Biochemist: The starting design is an antibody Fv against an HMA domain-containing protein from Tumebacillus, with each chain numbered sequentially.

Target: MATGKFILQGMKGEDDAKRVDETLRGVWGIQDVNLHVEKAEVNFRYDERAASYQDLKQALIDQGFGVVEGRMSDGQRL

Starting Fv: VH: EVKLVESGPELKKPGETVKISCKASGFTFTDYVMNWVKQAPGKGLKWMGWIDVENGQTTYADDFKGRFAFSLETSASTAYLQINNLKNEDTATYFCARAEDPISGMDYWGQGTTLTVSS VL: DIVMTQAPATLSVTPGDRVSLSCRASQSVFMRLYWYQQKSHESPRLLLKYADEPVSGIPSRFSGSGSGSDFTLTINSVEPEDVGMYYCQNDADIPATFGGGTKLEIK

Predicted structure:
Amino acid sequence: MATGKFILQGMKGEDDAKRVDETLRGVWGIQDVNLHVEKAEVNFRYDERAASYQDLKQALIDQGFGVVEGRMSDGQRL
Amino acid sequence: EVKLVESGPELKKPGETVKISCKASGFTFTDYVMNWVKQAPGKGLKWMGWIDVENGQTTYADDFKGRFAFSLETSASTAYLQINNLKNEDTATYFCARAEDPISGMDYWGQGTTLTVSS
Amino acid sequence: DIVMTQAPATLSVTPGDRVSLSCRASQSVFMRLYWYQQKSHESPRLLLKYADEPVSGIPSRFSGSGSGSDFTLTINSVEPEDVGMYYCQNDADIPATFGGGTKLEIK
Repeated sequence: MATGKFILQGMKGEDDAKRVDETLRGVWGIQDVNLHVEKAEVNFRYDERAASYQDLKQALIDQGFGVVEGRMSDGQRL
Repeated sequence: EVKLVESGPELKKPGETVKISCKASGFTFTDYVMNWVKQAPGKGLKWMGWIDVENGQTTYADDFKGRFAFSLETSASTAYLQINNLKNEDTATYFCARAEDPISGMDYWGQGTTLTVSS
Repeated sequence: DIVMTQAPATLSVTPGDRVSLSCRASQSVFMRLYWYQQKSHESPRLLLKYADEPVSGIPSRFSGSGSGSDFTLTINSVEPEDVGMYYCQNDADIPATFGGGTKLEIK
């Protein structure tokens, strides 16, 4: 299991927050999604054998969001 | 007590190399990101980038890609800033500053290392 | 790069005054805004994170407000030890950027 964080650009309301959540949850291997709209950030856990950090980033870019990479943690346990 | 202690002042000539150290104590070094910040004499603060202490991955601001390198000696709880091919515009105070993962406010800063580059 | 613009450049005050320092971003940074104090010959000190959250140990006279692109640091009753430079900084994009600073001085 890996963890990651994105800082998001272009998220303007409830519909956008829902789209971010749904987009990440639709990626094979996603485990947890924690969206903090007021800080423009999303924290997530995923199975790195099923999807890469870059796959998750690209999924959001494809939905029209700007994505800044935060800290990524490979193989860390919670 | 959280502390970041930087190496002493440096006087260098153009074309030389400098390596500034930042020794951490009072916290679990690998839990943090180390930032480097430049302050030219009489000027404001300029973010240079960060290094993830856990895995050594680096992010550099565009202006600091090339001659600038961040590194770690984890066994000594020490971060390093190396500047190659020094130029006069590198004259500044250089701060290390920790931040919690991920990017957040820099809550503890080193005392700064003054670098003077002159012919 | 996100440009952070601070005003005024210099603020001369009397102890006890209530003062406000402005920070404006060239685009929305949401709540990803931090305030630092740098006293003469010292390193910066984090005062507030996420625009309005004081760091532990910071005097209660310091407060922050704003969101998006328009932010304010307020010092409710200035004390002589508050003299120094104040910087805002965002981390909403790479690179993280600082404002040019506001110098606070006592008359």

How does it sit?

Structural biologist: The heavy chain surrounds target Arg71, with salt bridges from Asp52 and Glu54. Light residues 30 to 32 lie along target Glu38 to Ala40, while light Arg32 and Glu53 pair with target Glu41 and Lys39, respectively. All structures here are computed, and each mutation's effect is inferred from a predicted interface score, not measured.

Biochemist: What does the first trial, light F30L+M31K+A92R, do?

Structural biologist: It is a predicted gain and becomes the best design so far, on which the next trial builds. Light Arg92 hydrogen-bonds to the backbone of target Leu8 and Met11, beyond alanine's reach. Light Leu30 adds packing on target Glu38, and light Lys31 keeps methionine's backbone bond there. The pose also shifts, so credit is hard to assign.

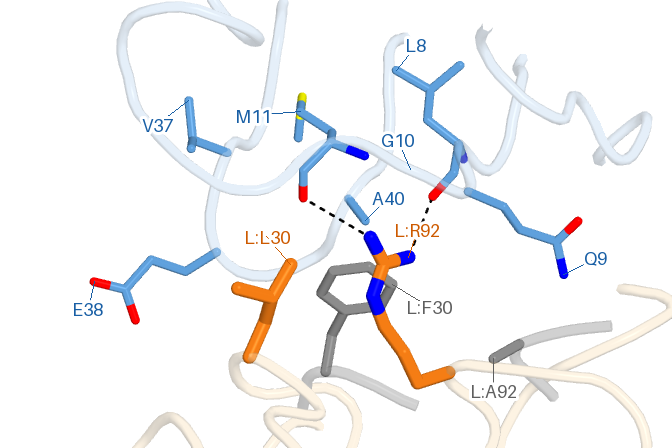
Light F30L+A92R near target Leu8, Met11 and Glu38, with old side chains gray, new ones orange and the target blue. These views use one predicted model apiece and draw its polar contacts as dashes; the text follows the consensus of the predictions, so the two can differ.

Biochemist: And heavy E54D with light R32K+Y50D?

Structural biologist: They are strongly disfavored by the calculation, which finds no reliable pose. Light Arg32 and Tyr50 both bond to target Glu41 beforehand; an aspartate at 50 might repel it instead.

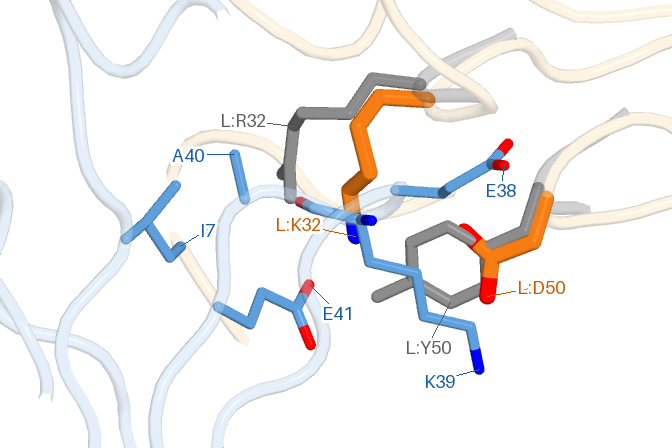
Light R32K+Y50D overlaid on the earlier pose, near target Lys39 and Glu41.

Biochemist: Next, heavy E100W+I103L with light Y50F?

Structural biologist: Predicted binding is improved, and all three stay. Heavy Trp100 packs on target Arg71 and Arg77 and bonds to the target backbone, where glutamate hardly made contact. Heavy Leu103 still covers target Ile7 and Val68. Light Phe50 gives up the bond to target Glu41 but still rests on Lys39.

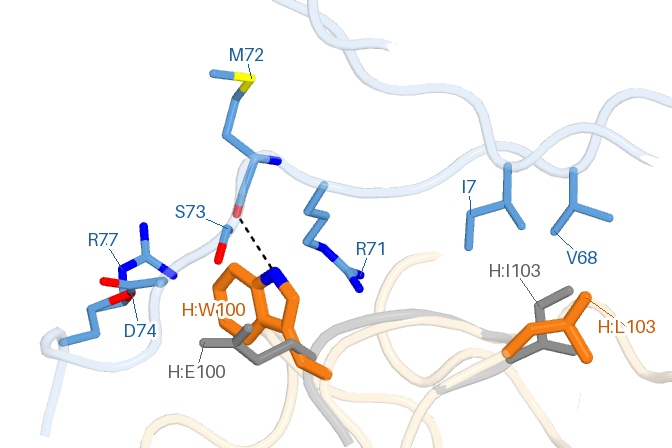
Heavy E100W+I103L near target Ile7, Val68, Arg71 and Arg77.

Biochemist: What about heavy P102K with light L30Q+E53Q?

Structural biologist: That is a large predicted loss, with the placement uncertain. Heavy Pro102 on target Val68 and light Leu30 on target Ala40 are nonpolar contacts that polar replacements may not suit. Light Gln53 also lacks the charge to pair with target Lys39.

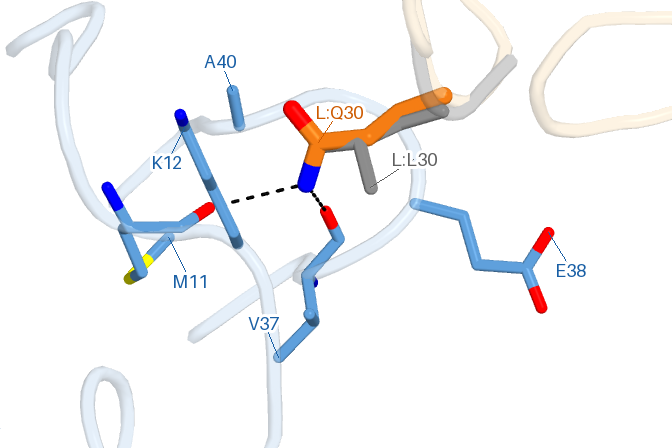
Light L30Q near target Glu38 and Ala40.

Biochemist: How does heavy D31E+E54W fare?

Structural biologist: It is superior by the score and carries forward. Heavy Trp54 trades a salt bridge with target Arg71 for packing, plausibly because aromatic rings suit arginine's flat, charged end. Heavy residue 31 only grazes the target either way.

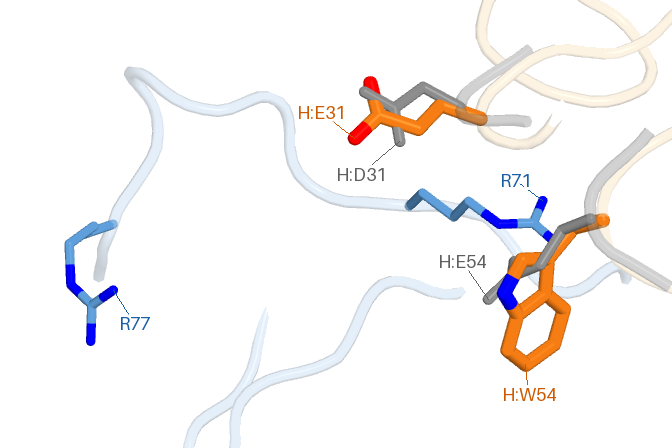
Heavy D31E+E54W near target Arg71 and Arg77.

Biochemist: And heavy L103K with light K31Y?

Structural biologist: The pair is predicted to destabilize the complex severely, leaving no trustworthy pose. Heavy Lys103 would bring a charge to the nonpolar target Val68, while light Tyr31 removes one beside target Glu38. Either could matter.

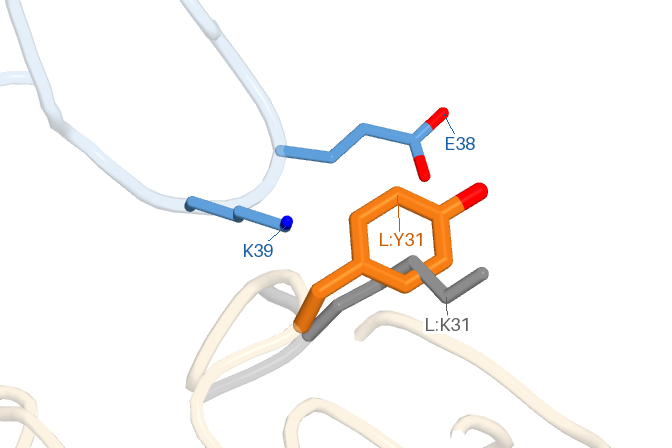
Light K31Y overlaid on the earlier pose, near target Glu38 and Lys39.

Biochemist: What happens with heavy W100E and light F50E?

Structural biologist: Predicted binding is sharply reduced. Heavy residue 100 loses its hold on target Arg71 to Ser73. Light Glu50 gains a salt bridge with target Lys39, but light Glu53 loses its own, so the two acids may be competing.

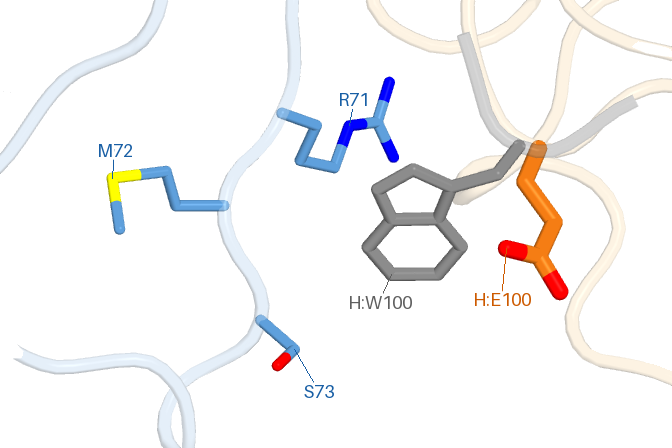
Heavy W100E near target Arg71, Met72 and Ser73.

Biochemist: Then light F50W+R92F?

Structural biologist: It is far inferior by the score. Light Trp50 still lies on target Lys39, but light Phe92 has no side-chain donors to replace arginine's bonds to the backbone of target Leu8 and Met11. That is the likelier cause, and a new bond from light Asp93 to target Gln9 does not compensate.

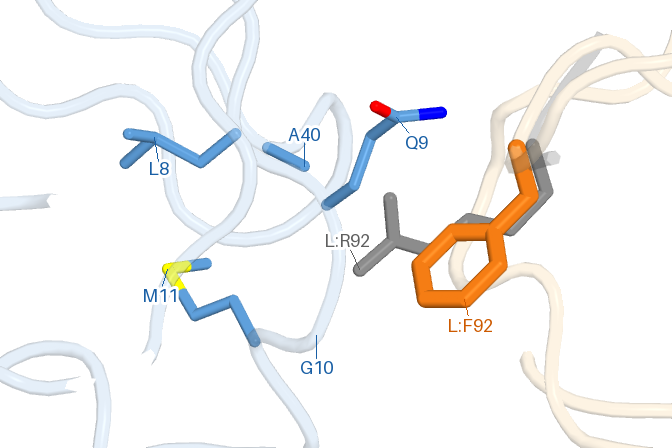
Light R92F near target Leu8 through Met11.

Biochemist: What of heavy D101N+L103A with light K31R+D93Y?

Structural biologist: The calculation heavily disfavors them and cannot place the antibody with confidence. Neutralizing heavy Asp101 would remove its salt bridge with target Lys5, and heavy Ala103 would cover less of target Val68. The light mutations, beside target Glu38 and Gln9, may contribute too.

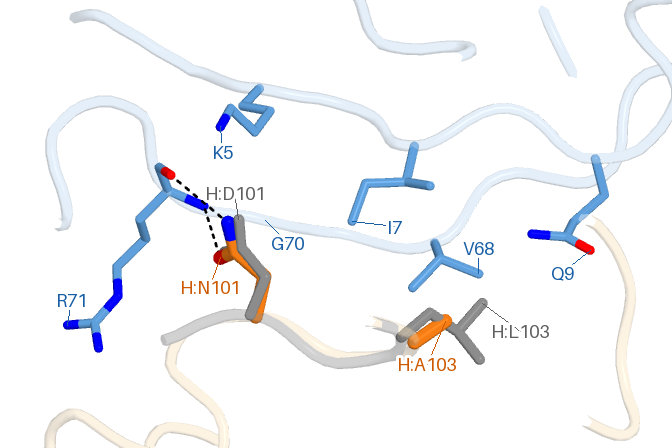
Heavy D101N+L103A near target Lys5, Ile7 and Val68.

Biochemist: And heavy S104A with light A96P?

Structural biologist: They are predicted to stabilize the complex, so both are kept. Neither position steadily touches the target, before or after. An unfavorable approach of heavy Asp101 to target Glu41 disappears, perhaps through altered loop shape.

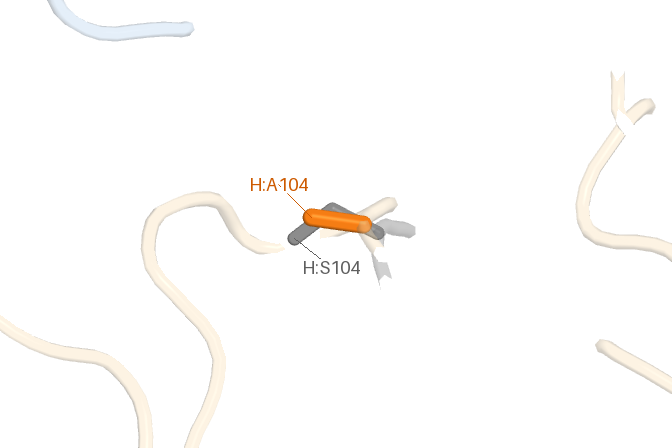
Heavy S104A, with no target residue close enough to draw.

Biochemist: How about heavy D52Y with light K31S?

Structural biologist: A large predicted loss results. Heavy residue 52, by now out of contact, gains a bond to the backbone of target Glu69, and light Ser31 retains lysine's contacts with target Glu38. The contacts do not explain this outcome.

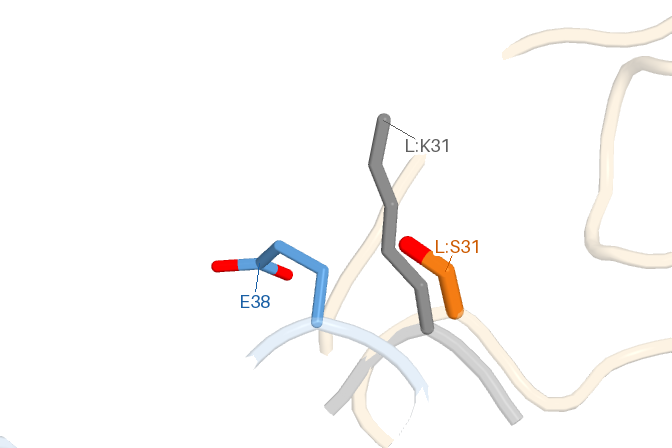
Light K31S beside target Glu38.

Biochemist: What does light R32A+D93S do?

Structural biologist: It greatly reduces predicted binding, and no convincing pose emerges. Light Ala32 can reproduce neither arginine's salt bridge with target Glu41 nor its bond to the Lys39 backbone. That probably matters more than light Asp93, which only brushes target Gln9.

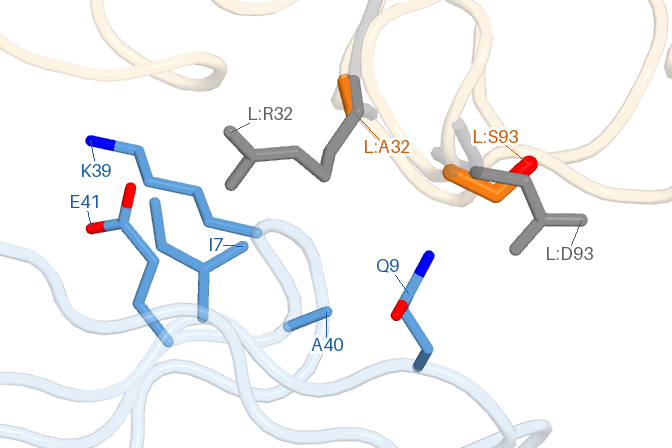
Light R32A+D93S overlaid on the earlier pose, near target Gln9, Lys39 and Glu41.

Biochemist: And light L30W+F50Y+E53S?

Structural biologist: By the score, it is much inferior. Light Trp30 spreads onto target Met11 to Gly13, and light Tyr50 bonds to target Glu41. However, light Ser53 loses the salt bridge with target Lys39, and light Arg92 loses both backbone bonds, possibly displaced by the tryptophan.

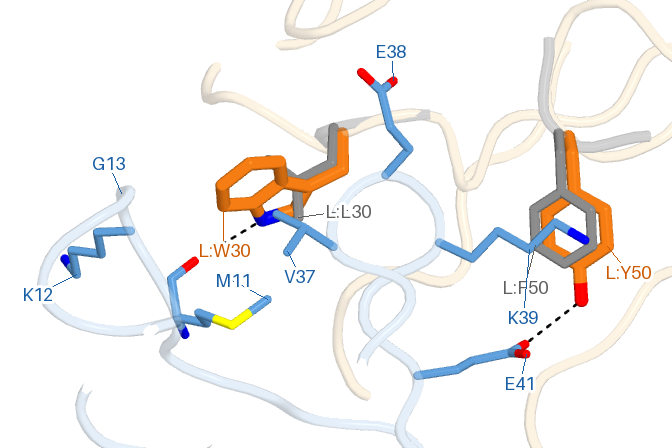
Light L30W+F50Y near target Met11, Glu38, Lys39 and Glu41.

Biochemist: Next, heavy E31F+P102V with light L30N?

Structural biologist: These are strongly disfavored, with no dependable pose. Heavy Glu31 is peripheral, so I suspect the loss of heavy Pro102's rigid ring against target Val68, or of light Leu30's packing on target Glu38 and Ala40.

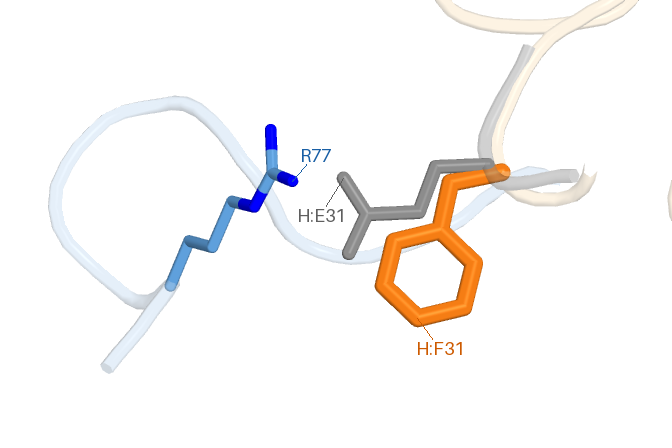
Heavy E31F overlaid on the earlier pose, near target Arg77.

Biochemist: What about heavy W100E with light F50Y?

Structural biologist: Predicted binding is essentially unchanged, and the best design so far stands. Heavy Glu100 loses most contact with target Arg71, while light Tyr50 regains the bond to target Glu41. These may offset each other. Evidently the prediction can do without heavy Trp100, which casts suspicion on light Glu50 in the earlier pairing.

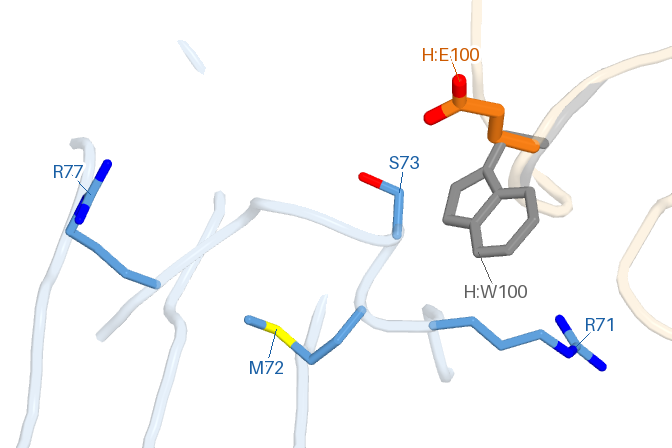
Heavy W100E near target Arg71, Ser73 and Arg77.

Biochemist: And heavy Q57E+G105P with light P54S+D93Q?

Structural biologist: The calculation favors them, and all four are retained. Only light residue 93 reaches the target, skimming Gln9 as before, but neighboring light Arg92 gains a backbone bond to that residue. The benefit may be indirect, through loop shape.

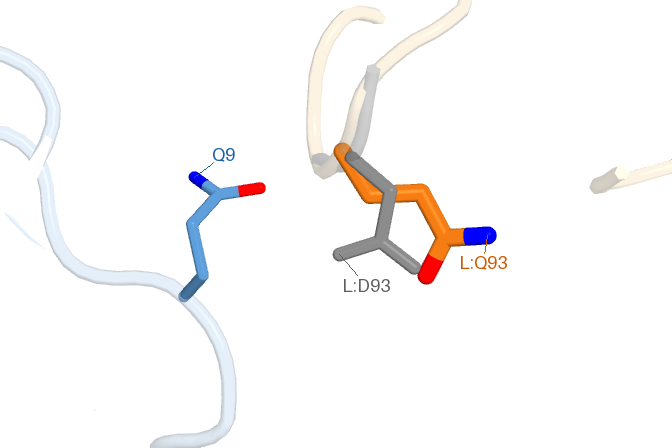
Light D93Q beside target Gln9.

Biochemist: What about heavy D101S+L103W with light F50I+R92I?

Structural biologist: They are predicted to destabilize the complex greatly, and the pose is unresolved. They would remove heavy Asp101's salt bridge with target Lys5 and light Arg92's side-chain bonds, and alter packing on target Ile7, Val68 and Lys39. No single cause stands out.

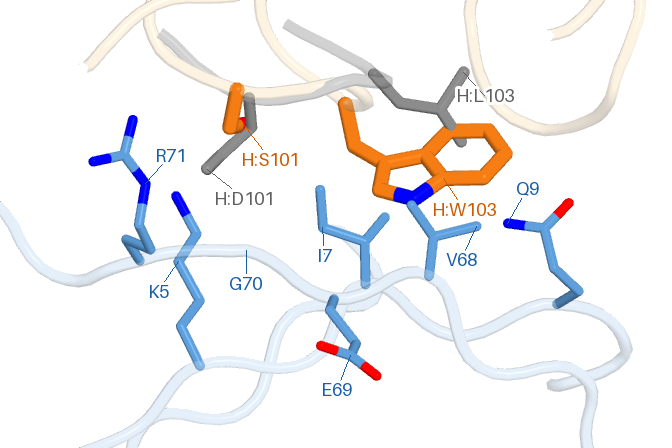
Heavy D101S+L103W overlaid on the earlier pose, near target Lys5, Ile7 and Val68.

Biochemist: Which design is best overall?

Structural biologist: The one completed by heavy Q57E+G105P and light P54S+D93Q. It is far superior to the start by the score, with a confidently predicted interface.

Final Fv: VH: EVKLVESGPELKKPGETVKISCKASGFTFTEYVMNWVKQAPGKGLKWMGWIDVWNGETTYADDFKGRFAFSLETSASTAYLQINNLKNEDTATYFCARAWDPLAPMDYWGQGTTLTVSS VL: DIVMTQAPATLSVTPGDRVSLSCRASQSVLKRLYWYQQKSHESPRLLLKFADESVSGIPSRFSGSGSGSDFTLTINSVEPEDVGMYYCQNDRQIPPTFGGGTKLEIK

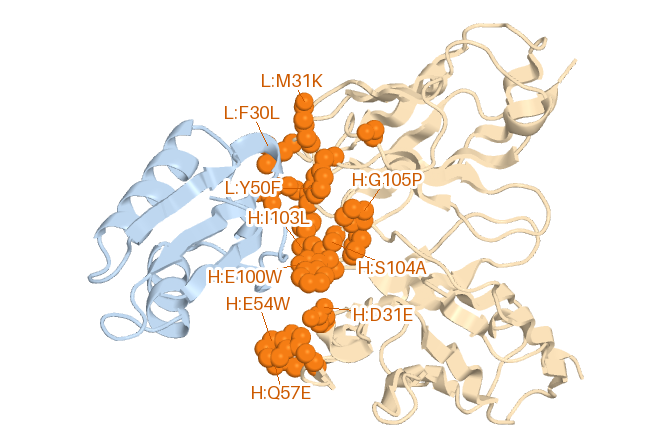
The final complex, with target pale blue, binder pale orange and side chains that differ from the start as orange spheres.

Biochemist: So what does this target want?

Structural biologist: The predictions favor light Arg92 bonding to the target's Leu8 to Met11 backbone, and three charge pairs: heavy Asp101 with target Lys5, light Arg32 with target Glu41, and light Glu53 with target Lys39. They favor moderately sized nonpolar side chains, with heavy Pro102 and Leu103 over target Val68 and Ile7, and light Leu30 on target Ala40. Light Lys31 sits well beside target Glu38, phenylalanine or tyrosine at light 50 suits target Lys39, and heavy Trp100 fits target Arg71 but is replaceable.

They argue against acids at light 50, lysine at heavy 102 or 103, tryptophan at light 30, and removing either light arginine. Because every trial combines mutations, these preferences remain inferences.